# Designing a minibinder against a Rhodobacterales rhodanese domain protein

The starting design is a 66-residue minibinder that lays an acidic N-terminal loop and two helices against its target, a rhodanese domain-containing protein from Rhodobacterales. All structures and binding outcomes here are computed predictions, not measurements.

Target sequence: MRYFLTLLLSIFLNLNVAHAQDIEIEVAQLKNLLGKNAVVIDIRREEEWKQTGVIFGSLLSTFFNKDGTANIDVFLSDLRESVSAEQKILLICRTGRRTKVATKFMRSNTEFKEVFSVIGGITEWKKQGFTTVSYP

Starting design: QDDDDDDDNDASEEEMMRRAFAAFRSSSSSSAESRKKRKEQRRQQRRWRELLLRYLAQRRQRRRRR

Here is the predicted structure of the unmutated complex.
């Protein structure tokens, strides 16, 4: 009886987010995962971290430069030093555009398979009333 | 705070993906420039860790005073 209920709940969650949840999560889900076996990575540029602050405990590693080029070698080196491939990796940027791309790239081309993009980015995080810490 | 249109010169998701693949394929190129960027990034991460440690120490101090 319990396995049937847990299976139905698992199926329901997959059906509701099958197209989006494979790569995206809401800021409320991010909030629930903080302090557990998940790593938040802010992939924005340093000037953006200074402007808004960052989520407490975030790894800060720029994926896309201002000129649009990507820092793949540096980004993956940072992750491999700090994150195991089994951990949930939660990517956040300003509004979710950059992280949607970065998540798809990582899932397809790297050993990191549990990668998610935070819908609405730091903008939505702050809109929901969650805090950031200052970055000097 | 401005919106996202400044970040990648209004590049589409497809163009951003192409740029990520291009960087990925060329990642074995010039090791000197890659080392400089990695050193700069590590310096930035170390500074962030120091600030985080100071923040945690300040919280611990406030708890003791209460």
């Amino acid at each position: 009886m319990r396995y049937f209920l847990t299976l139905l709940l698992s199926i329901f969650l997959n059906l509701n987010v099958a197209h989006a949840q494979d790569i995206e999560i809401e800021v409320a889900q991010l909030k629930n995962l903080l302090g557990k076996n998940a790593v938040v990575i802010d992939i924005r540029r340093e000037e953006e971290w200074k402007q808004t602050g960052v989520i407490f405990g975030s790894l800060l590693s720029t994926f896309f430069n201002k000129d649009g080029t990507a820092n793949i070698d540096v980004f993956l080196s940072d992750l491999r030093e700090s994150v195991s491939a089994e951990q949930k990796i939660l990517l956040i940027c300003r509004t979710g555009r950059r992280t949607k791309v970065a998540t798809k790239f990582m899932r397809s081309n790297t050993e990191f398979k549990e990668v998610f993009s935070v819908i609405g980015g730091i903008t939505e995080w702050k809109k929901q009333g969650f805090t950031t810490v200052s970055y000097p | 705070q401005d919106d996202d249109d400044d970040d990648d010169n209004d590049a589409s998701e497809e163009e951003m993906m192409r740029r990520a693949f291009a960087a990925f394929r060329s990642s074995s190129s010039s090791s000197a420039e890659s080392r400089k960027k990695r050193k700069e990034q590590r310096r930035q991460q170390r500074r962030w860790r120091e600030l985080l440690l100071r923040y945690l120490a300040q919280r611990r101090q406030r708890r003791r005073r209460r």

The binder's loop runs past the target's Arg45, Arg94, Arg97 and Arg98. Helix 1 sets Met16, Met17, Ala20, Phe21, Ala23 and Phe24 against a hydrophobic target patch that includes Phe63, Phe64, Ile72, Val101 and Phe105. Helix 2 crosses the target's acidic Asp73, Asp78 and Glu46, rests Trp48 on target Val54, Leu60 and Tyr135, and continues to target Phe56.

Each round alters the working design, the best one so far.

## 1. R19Q and L52Q

R19Q with L52Q scores above the starting design, and both are carried forward. Binder position 19 touches target Gly68 either way. Gln52 keeps the leucine's contact with target Phe56 and adds a hydrogen bond to the neighboring Gly57 backbone. That bond may explain the gain, though the replacements are not tested separately.

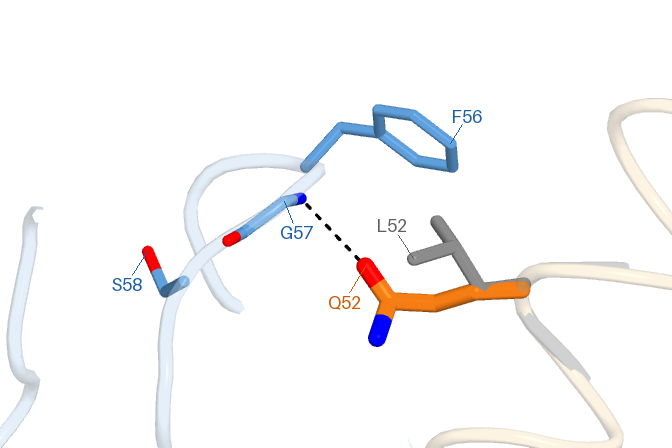
L52Q beside target Phe56, Gly57 and Ser58, with the old side chain gray, the new one orange and target residues blue. Throughout, dashed lines are the polar contacts of just the one model drawn; the description keeps to bonds found in a majority of the models.

## 2. E13A and S30P

E13A plus S30P is a predicted gain, and both join the working design. Ala13 gives up salt bridges to target Lys100 and Lys104, while Pro30, between the helices, has no lasting target contact, like the serine before it. Elsewhere, binder Asn9 gains contacts with target Lys66 and Arg97. Alanine may favor the helix and proline may stiffen the turn, but the contacts do not settle the cause.

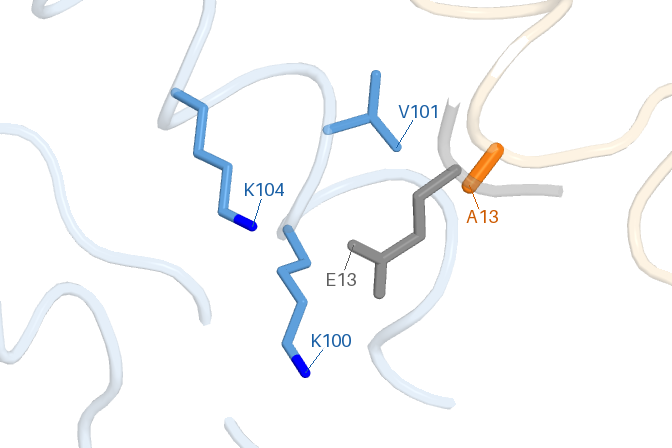
E13A with target Lys100, Val101 and Lys104.

## 3. D3E and D6E

Making D3E and D6E leaves the prediction about the same, so neither is kept. Both lengthen a loop side chain while preserving its charge. Binder position 3 still has no steady partner, and Glu6 only grazes target Arg94.

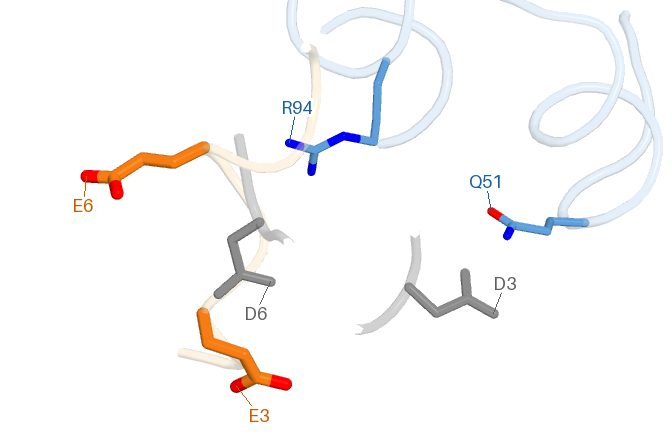
D6E and D3E with target Gln51 and Arg94.

## 4. M16A

M16A is a large predicted loss and is dropped. In helix 1, Met16 lies against target Phe64, Arg98 and Val101; with alanine there, the model cannot place the binder reliably. The long, flexible methionine probably fills hydrophobic space that a methyl group cannot reach.

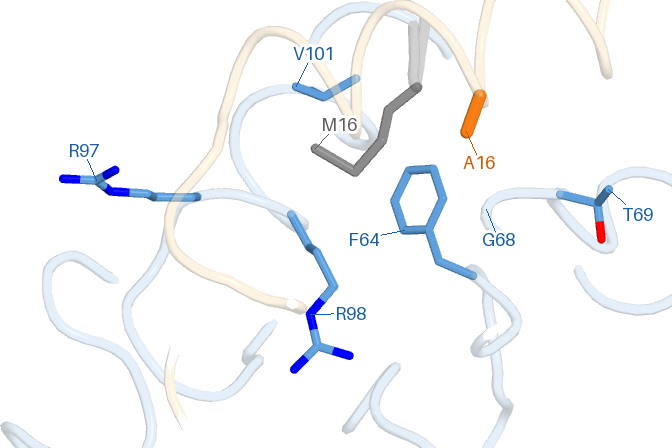
M16A with target Phe64, Arg97, Arg98 and Val101.

## 5. N9W and M16F

With N9W and M16F, the design is far less likely to bind, by the model, and is set aside. Asn9 had touched target Lys66 and Gly68 and hydrogen-bonded to Arg97, but the variant has no dependable pose to compare. A rigid ring may not fit the methionine's site, or tryptophan may crowd the loop.

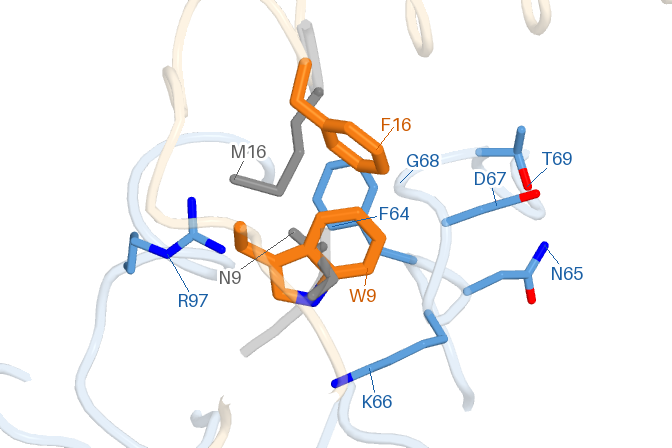
N9W and M16F overlaid on the earlier pose, near target Phe64, Lys66, Gly68 and Arg97.

## 6. A20L and Q44Y

A20L and Q44Y together score below the working design, which stands. Ala20 touches target Phe105; leucine also reaches target Phe63, Ala70 and Ile72, while binder Ala23 loses its contact with Ile72. In helix 2, Tyr44 turns glancing contacts into a hydrogen bond with target Glu46 and packing against Trp49. Despite these additions, leucine may wedge helix 1 out of position, although either replacement could be responsible.

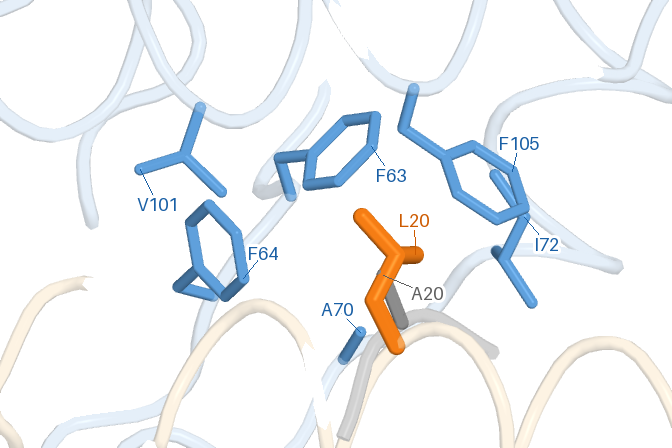
A20L among target Phe63, Ala70, Ile72 and Phe105.

## 7. Q52Y

Q52Y is predicted to be harmful, so Gln52 stays. Tyrosine lies against target Phe56 and Gly57 but lacks the hydrogen bond to the Gly57 backbone. Together with round 1, this suggests that the site values a well-placed amide above hydrophobic bulk.

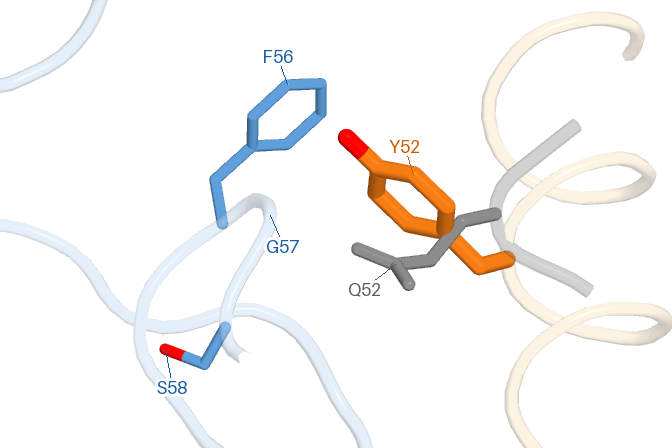
Q52Y beside target Phe56, Gly57 and Ser58.

## 8. Q44R

Q44R is predicted to stabilize the complex and enters the working design. Gln44 only brushes target Glu46, Trp49, Leu60 and Tyr135, whereas arginine forms a salt bridge with Glu46. Its greater reach and positive charge probably account for the gain.

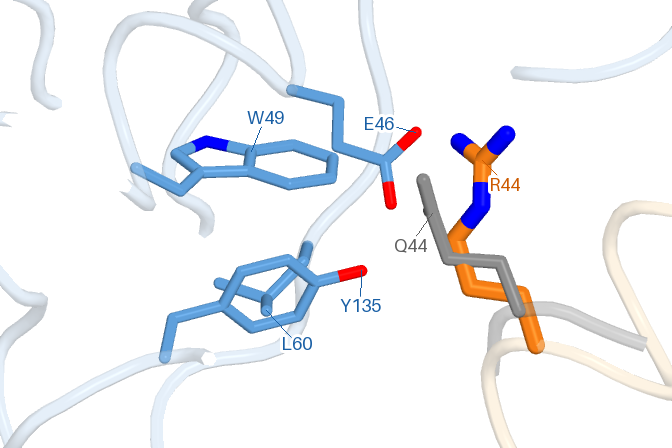
Q44R with target Glu46, Trp49, Leu60 and Tyr135.

## 9. Q45I and L51Y

Combining Q45I and L51Y gives a predicted loss, and the pair is not kept. Ile45 contacts target Leu59 and Asp78, but its side chain cannot replace glutamine's hydrogen bond to the target's Leu60 backbone. Binder Arg44 also loses its salt bridge. Tyr51 touches target Pro136 as leucine did, so the missing polar contacts seem the likelier cause.

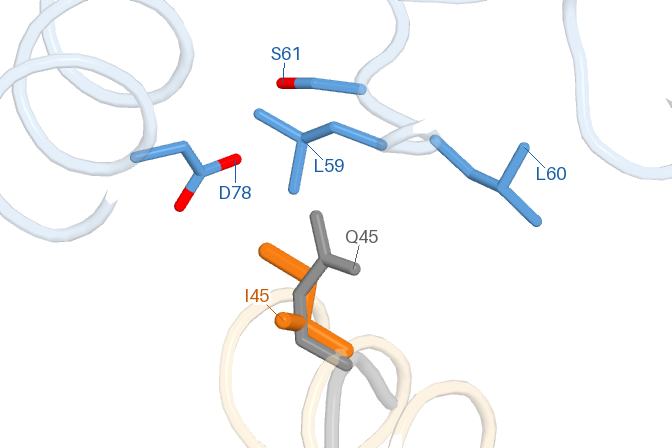
Q45I with target Leu59, Leu60, Ser61 and Asp78.

## 10. A20Q and A23S

The A20Q and A23S variant scores far below the working design and is discarded. Binder Ala20 faces target Phe105 and Ala23 faces target Ala70 and Ile72; after the change, no trustworthy pose emerges. Larger, polar side chains probably suit this close hydrophobic contact poorly, though their separate effects are unknown.

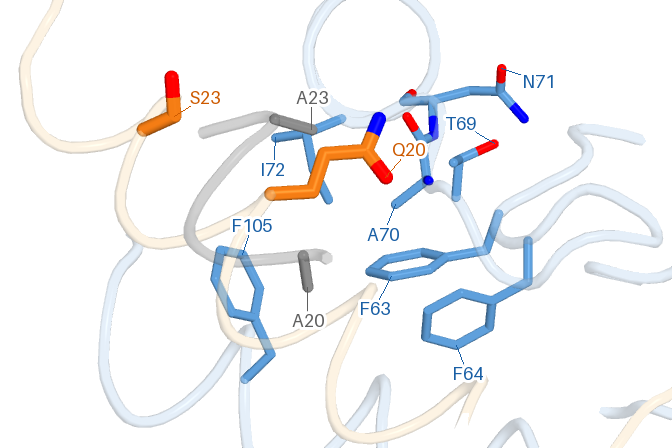
A20Q and A23S overlaid on the earlier pose, near target Phe63, Ala70, Ile72 and Phe105.

## 11. S27A

S27A is predicted to be harmless but brings no gain, so Ser27 remains. Either side chain rests against target Asp73, suggesting that the hydroxyl adds little at this end of helix 1.

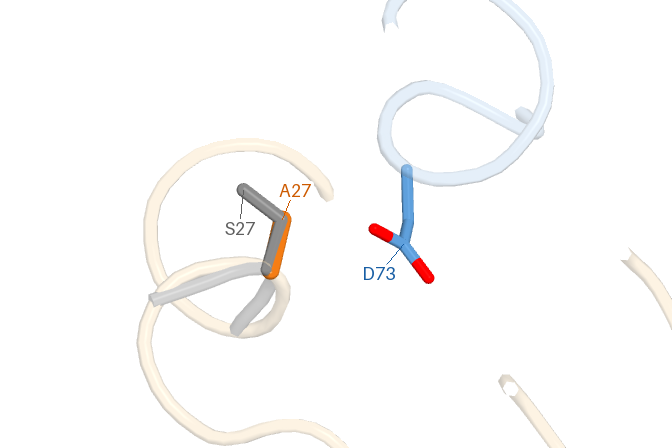
S27A beside target Asp73.

## 12. A20D and S27Y

A20D with S27Y is predicted to destabilize the complex greatly, and neither is adopted. The original residues touch target Phe105 and Asp73 respectively, while the variant's placement is uncertain. Burying aspartate's charge in the hydrophobic patch is a plausible cause, and the bulky tyrosine may contribute.

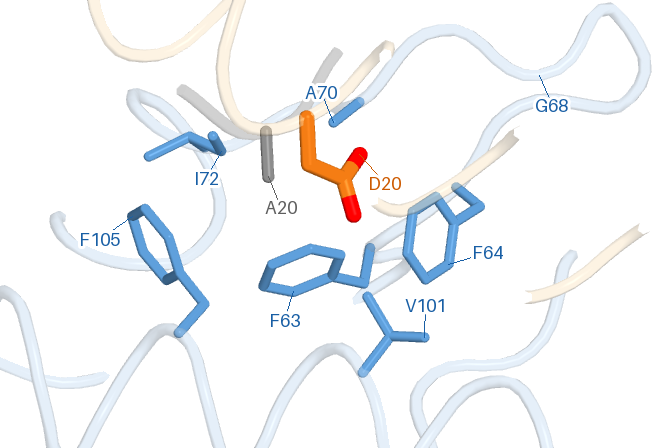
A20D among target Phe63, Ile72, Val101 and Phe105.

## 13. D5Y and Q45I

D5Y and Q45I make binding less likely, by the model, and the working design is unchanged. Tyr5 only skims target Arg94 and Arg98, and the binder's loop loses contacts with target Lys66 and Arg97. Ile45 now meets target Trp49 and Leu60, again without the backbone hydrogen bond. The repeated loss points toward Q45I, though neither round isolates it.

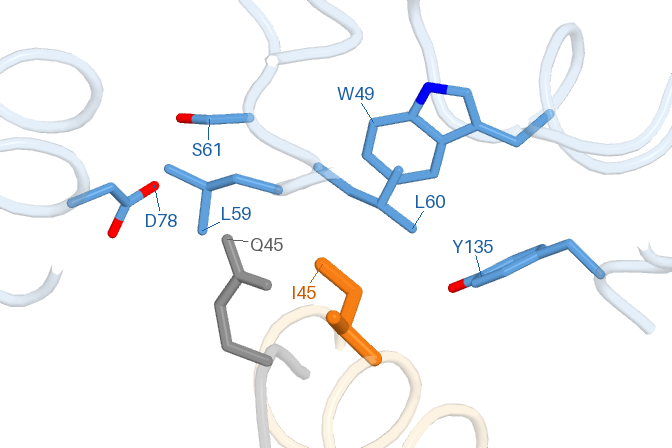
Q45I with target Trp49, Leu59, Leu60 and Asp78.

## 14. D4L and F21Y

D4L plus F21Y scores about level with the working design and is not retained. Leu4 loses aspartate's faint contact with target Arg94. Tyr21 keeps a ring against target Phe105 and Asn109 and adds a hydrogen bond to the latter. That bond may merely replace one made with water.

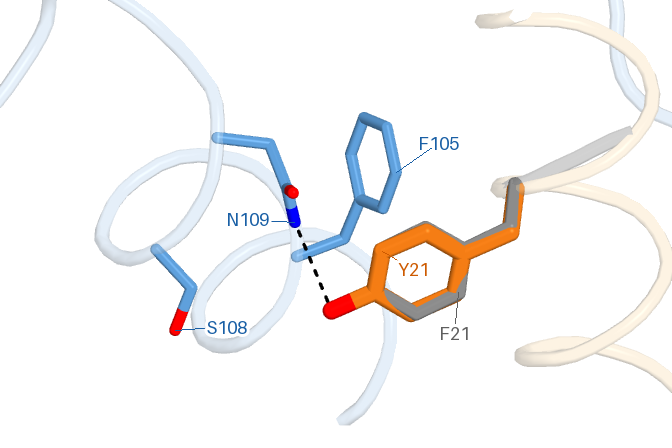
F21Y with target Phe105, Ser108 and Asn109.

## 15. Q41L and L51Q

Q41L and L51Q bring a large predicted loss, and both are dropped. Gln41 hydrogen-bonds to the target's Leu60 backbone and to Asp78; leucine sits against target Ser61, Val74 and Asp78 without those bonds. Gln51 still touches target Pro136. Covering polar groups without offering a partner may be the main cost, but L51Q could share the blame.

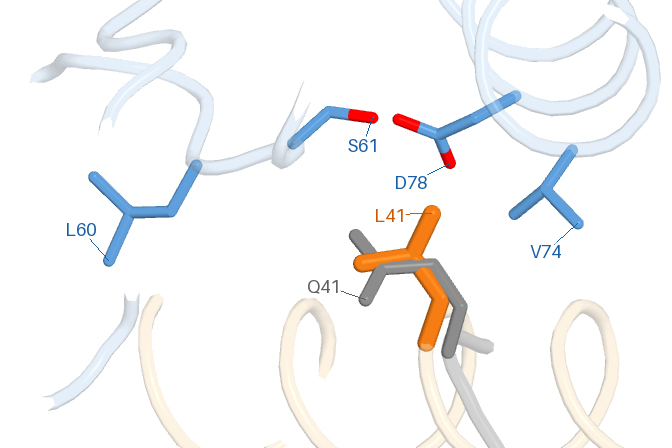
Q41L with target Leu60, Ser61, Val74 and Asp78.

## 16. D7P and L51Y

Together, D7P and L51Y are predicted to be helpful and are carried forward. Pro7 gives up contacts with target Arg94 and Arg98, but removes a negative charge beside target Glu48 and rests against that residue. Binder Asp5 gains hydrogen bonds to target Arg94 and Thr95, while Asn9 loses some contacts. Tyr51 stays on target Pro136 and adds a hydrogen bond to the Ser134 backbone, which it lacks in round 9. Relief of repulsion, the new bonds, or both may explain the gain.

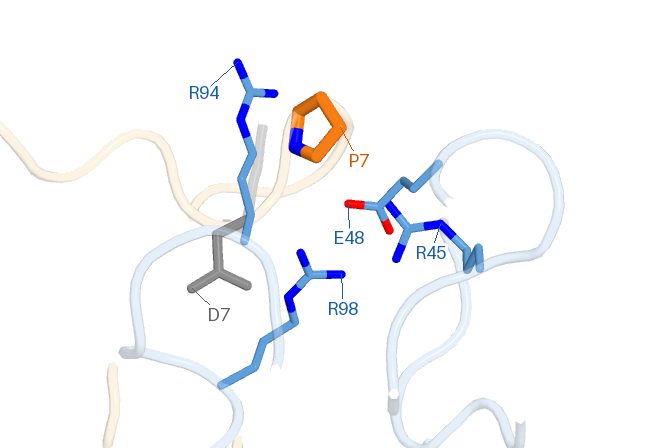
D7P, with the earlier binder overlaid on the variant's pose, near target Arg45, Glu48, Arg94 and Arg98.

## 17. A20K and F24Y

A20K with F24Y is predicted to be very harmful and is discarded. Binder Ala20 had touched target Phe63 and Phe105, and Phe24 had met target Ile72, Leu76, Phe105 and Asn109. The model finds no convincing arrangement for the variant. Lysine's size and charge fit the pattern of losses at position 20, though the tyrosine hydroxyl may also be costly.

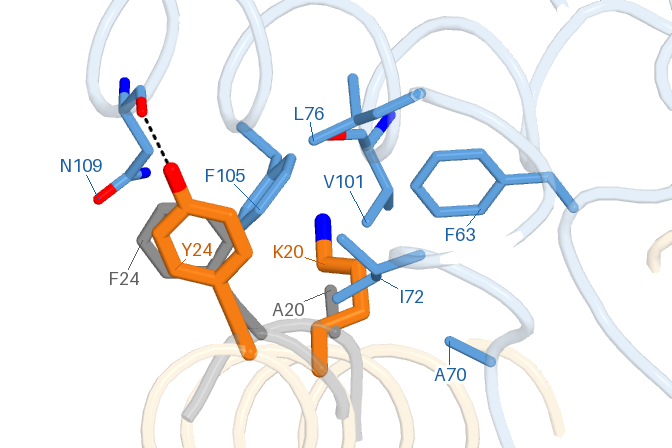
F24Y and A20K with target Phe63, Ile72, Leu76, Phe105 and Asn109.

## 18. S27R and R38Q

The S27R and R38Q pair scores below the working design and is not kept. Gln38 still touches target Val74 and hydrogen-bonds to Ser77, but loses the salt bridge to target Asp73. Binder Arg27 contacts that aspartate without restoring the bridge, which may explain the loss.

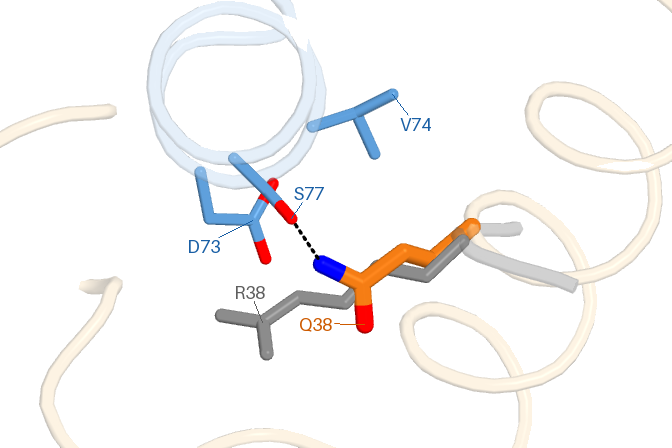
R38Q with target Asp73, Val74 and Ser77.

## The final design

The best design comes from round 16 and scores far above the start in predicted binding. It carries D7P, E13A, R19Q, S30P, Q44R, L51Y and L52Q.

Final sequence: QDDDDDPDNDASAEEMMRQAFAAFRSSSSPSAESRKKRKEQRRRQRRWREYQLRYLAQRRQRRRRR

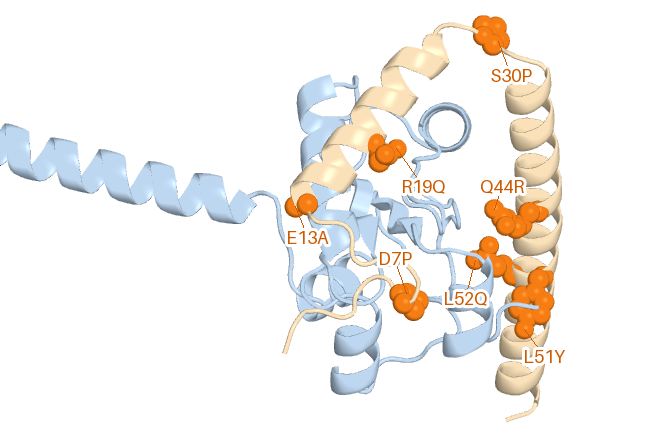
The final complex, with the target pale blue, the binder pale orange and side chains that differ from the start as orange spheres.

## What this target wants from a binder

On helix 1, the predictions favor a close hydrophobic fit to the target patch around Phe63, Phe64, Ile72, Val101 and Phe105. That means a long, flexible Met16, small residues at 20 and 23, and aromatic rings at 21 and 24. Avoid shortening Met16 or enlarging Ala20: variants with leucine, glutamine, aspartate or lysine at 20 all score lower, although each carries a second replacement.

On helix 2, they favor specific polar partners. Binder Arg38 and Arg44 pair with target Asp73 and Glu46, while Gln41, Gln45 and Gln52 hydrogen-bond to the target backbone at Leu60 and Gly57. Variants that trade these glutamines for hydrophobic or aromatic residues fare worse, with the effect isolated only at 52. Binder Trp48, never varied, and Tyr51 combine ring packing with bonds to the target backbone.

In the loop, the favored design places acidic residues near target Arg45 and Arg98 and an uncharged one beside target Glu48. Across the interface, the predictions reward matching size, charge and hydrogen bonding more reliably than simply adding contacts.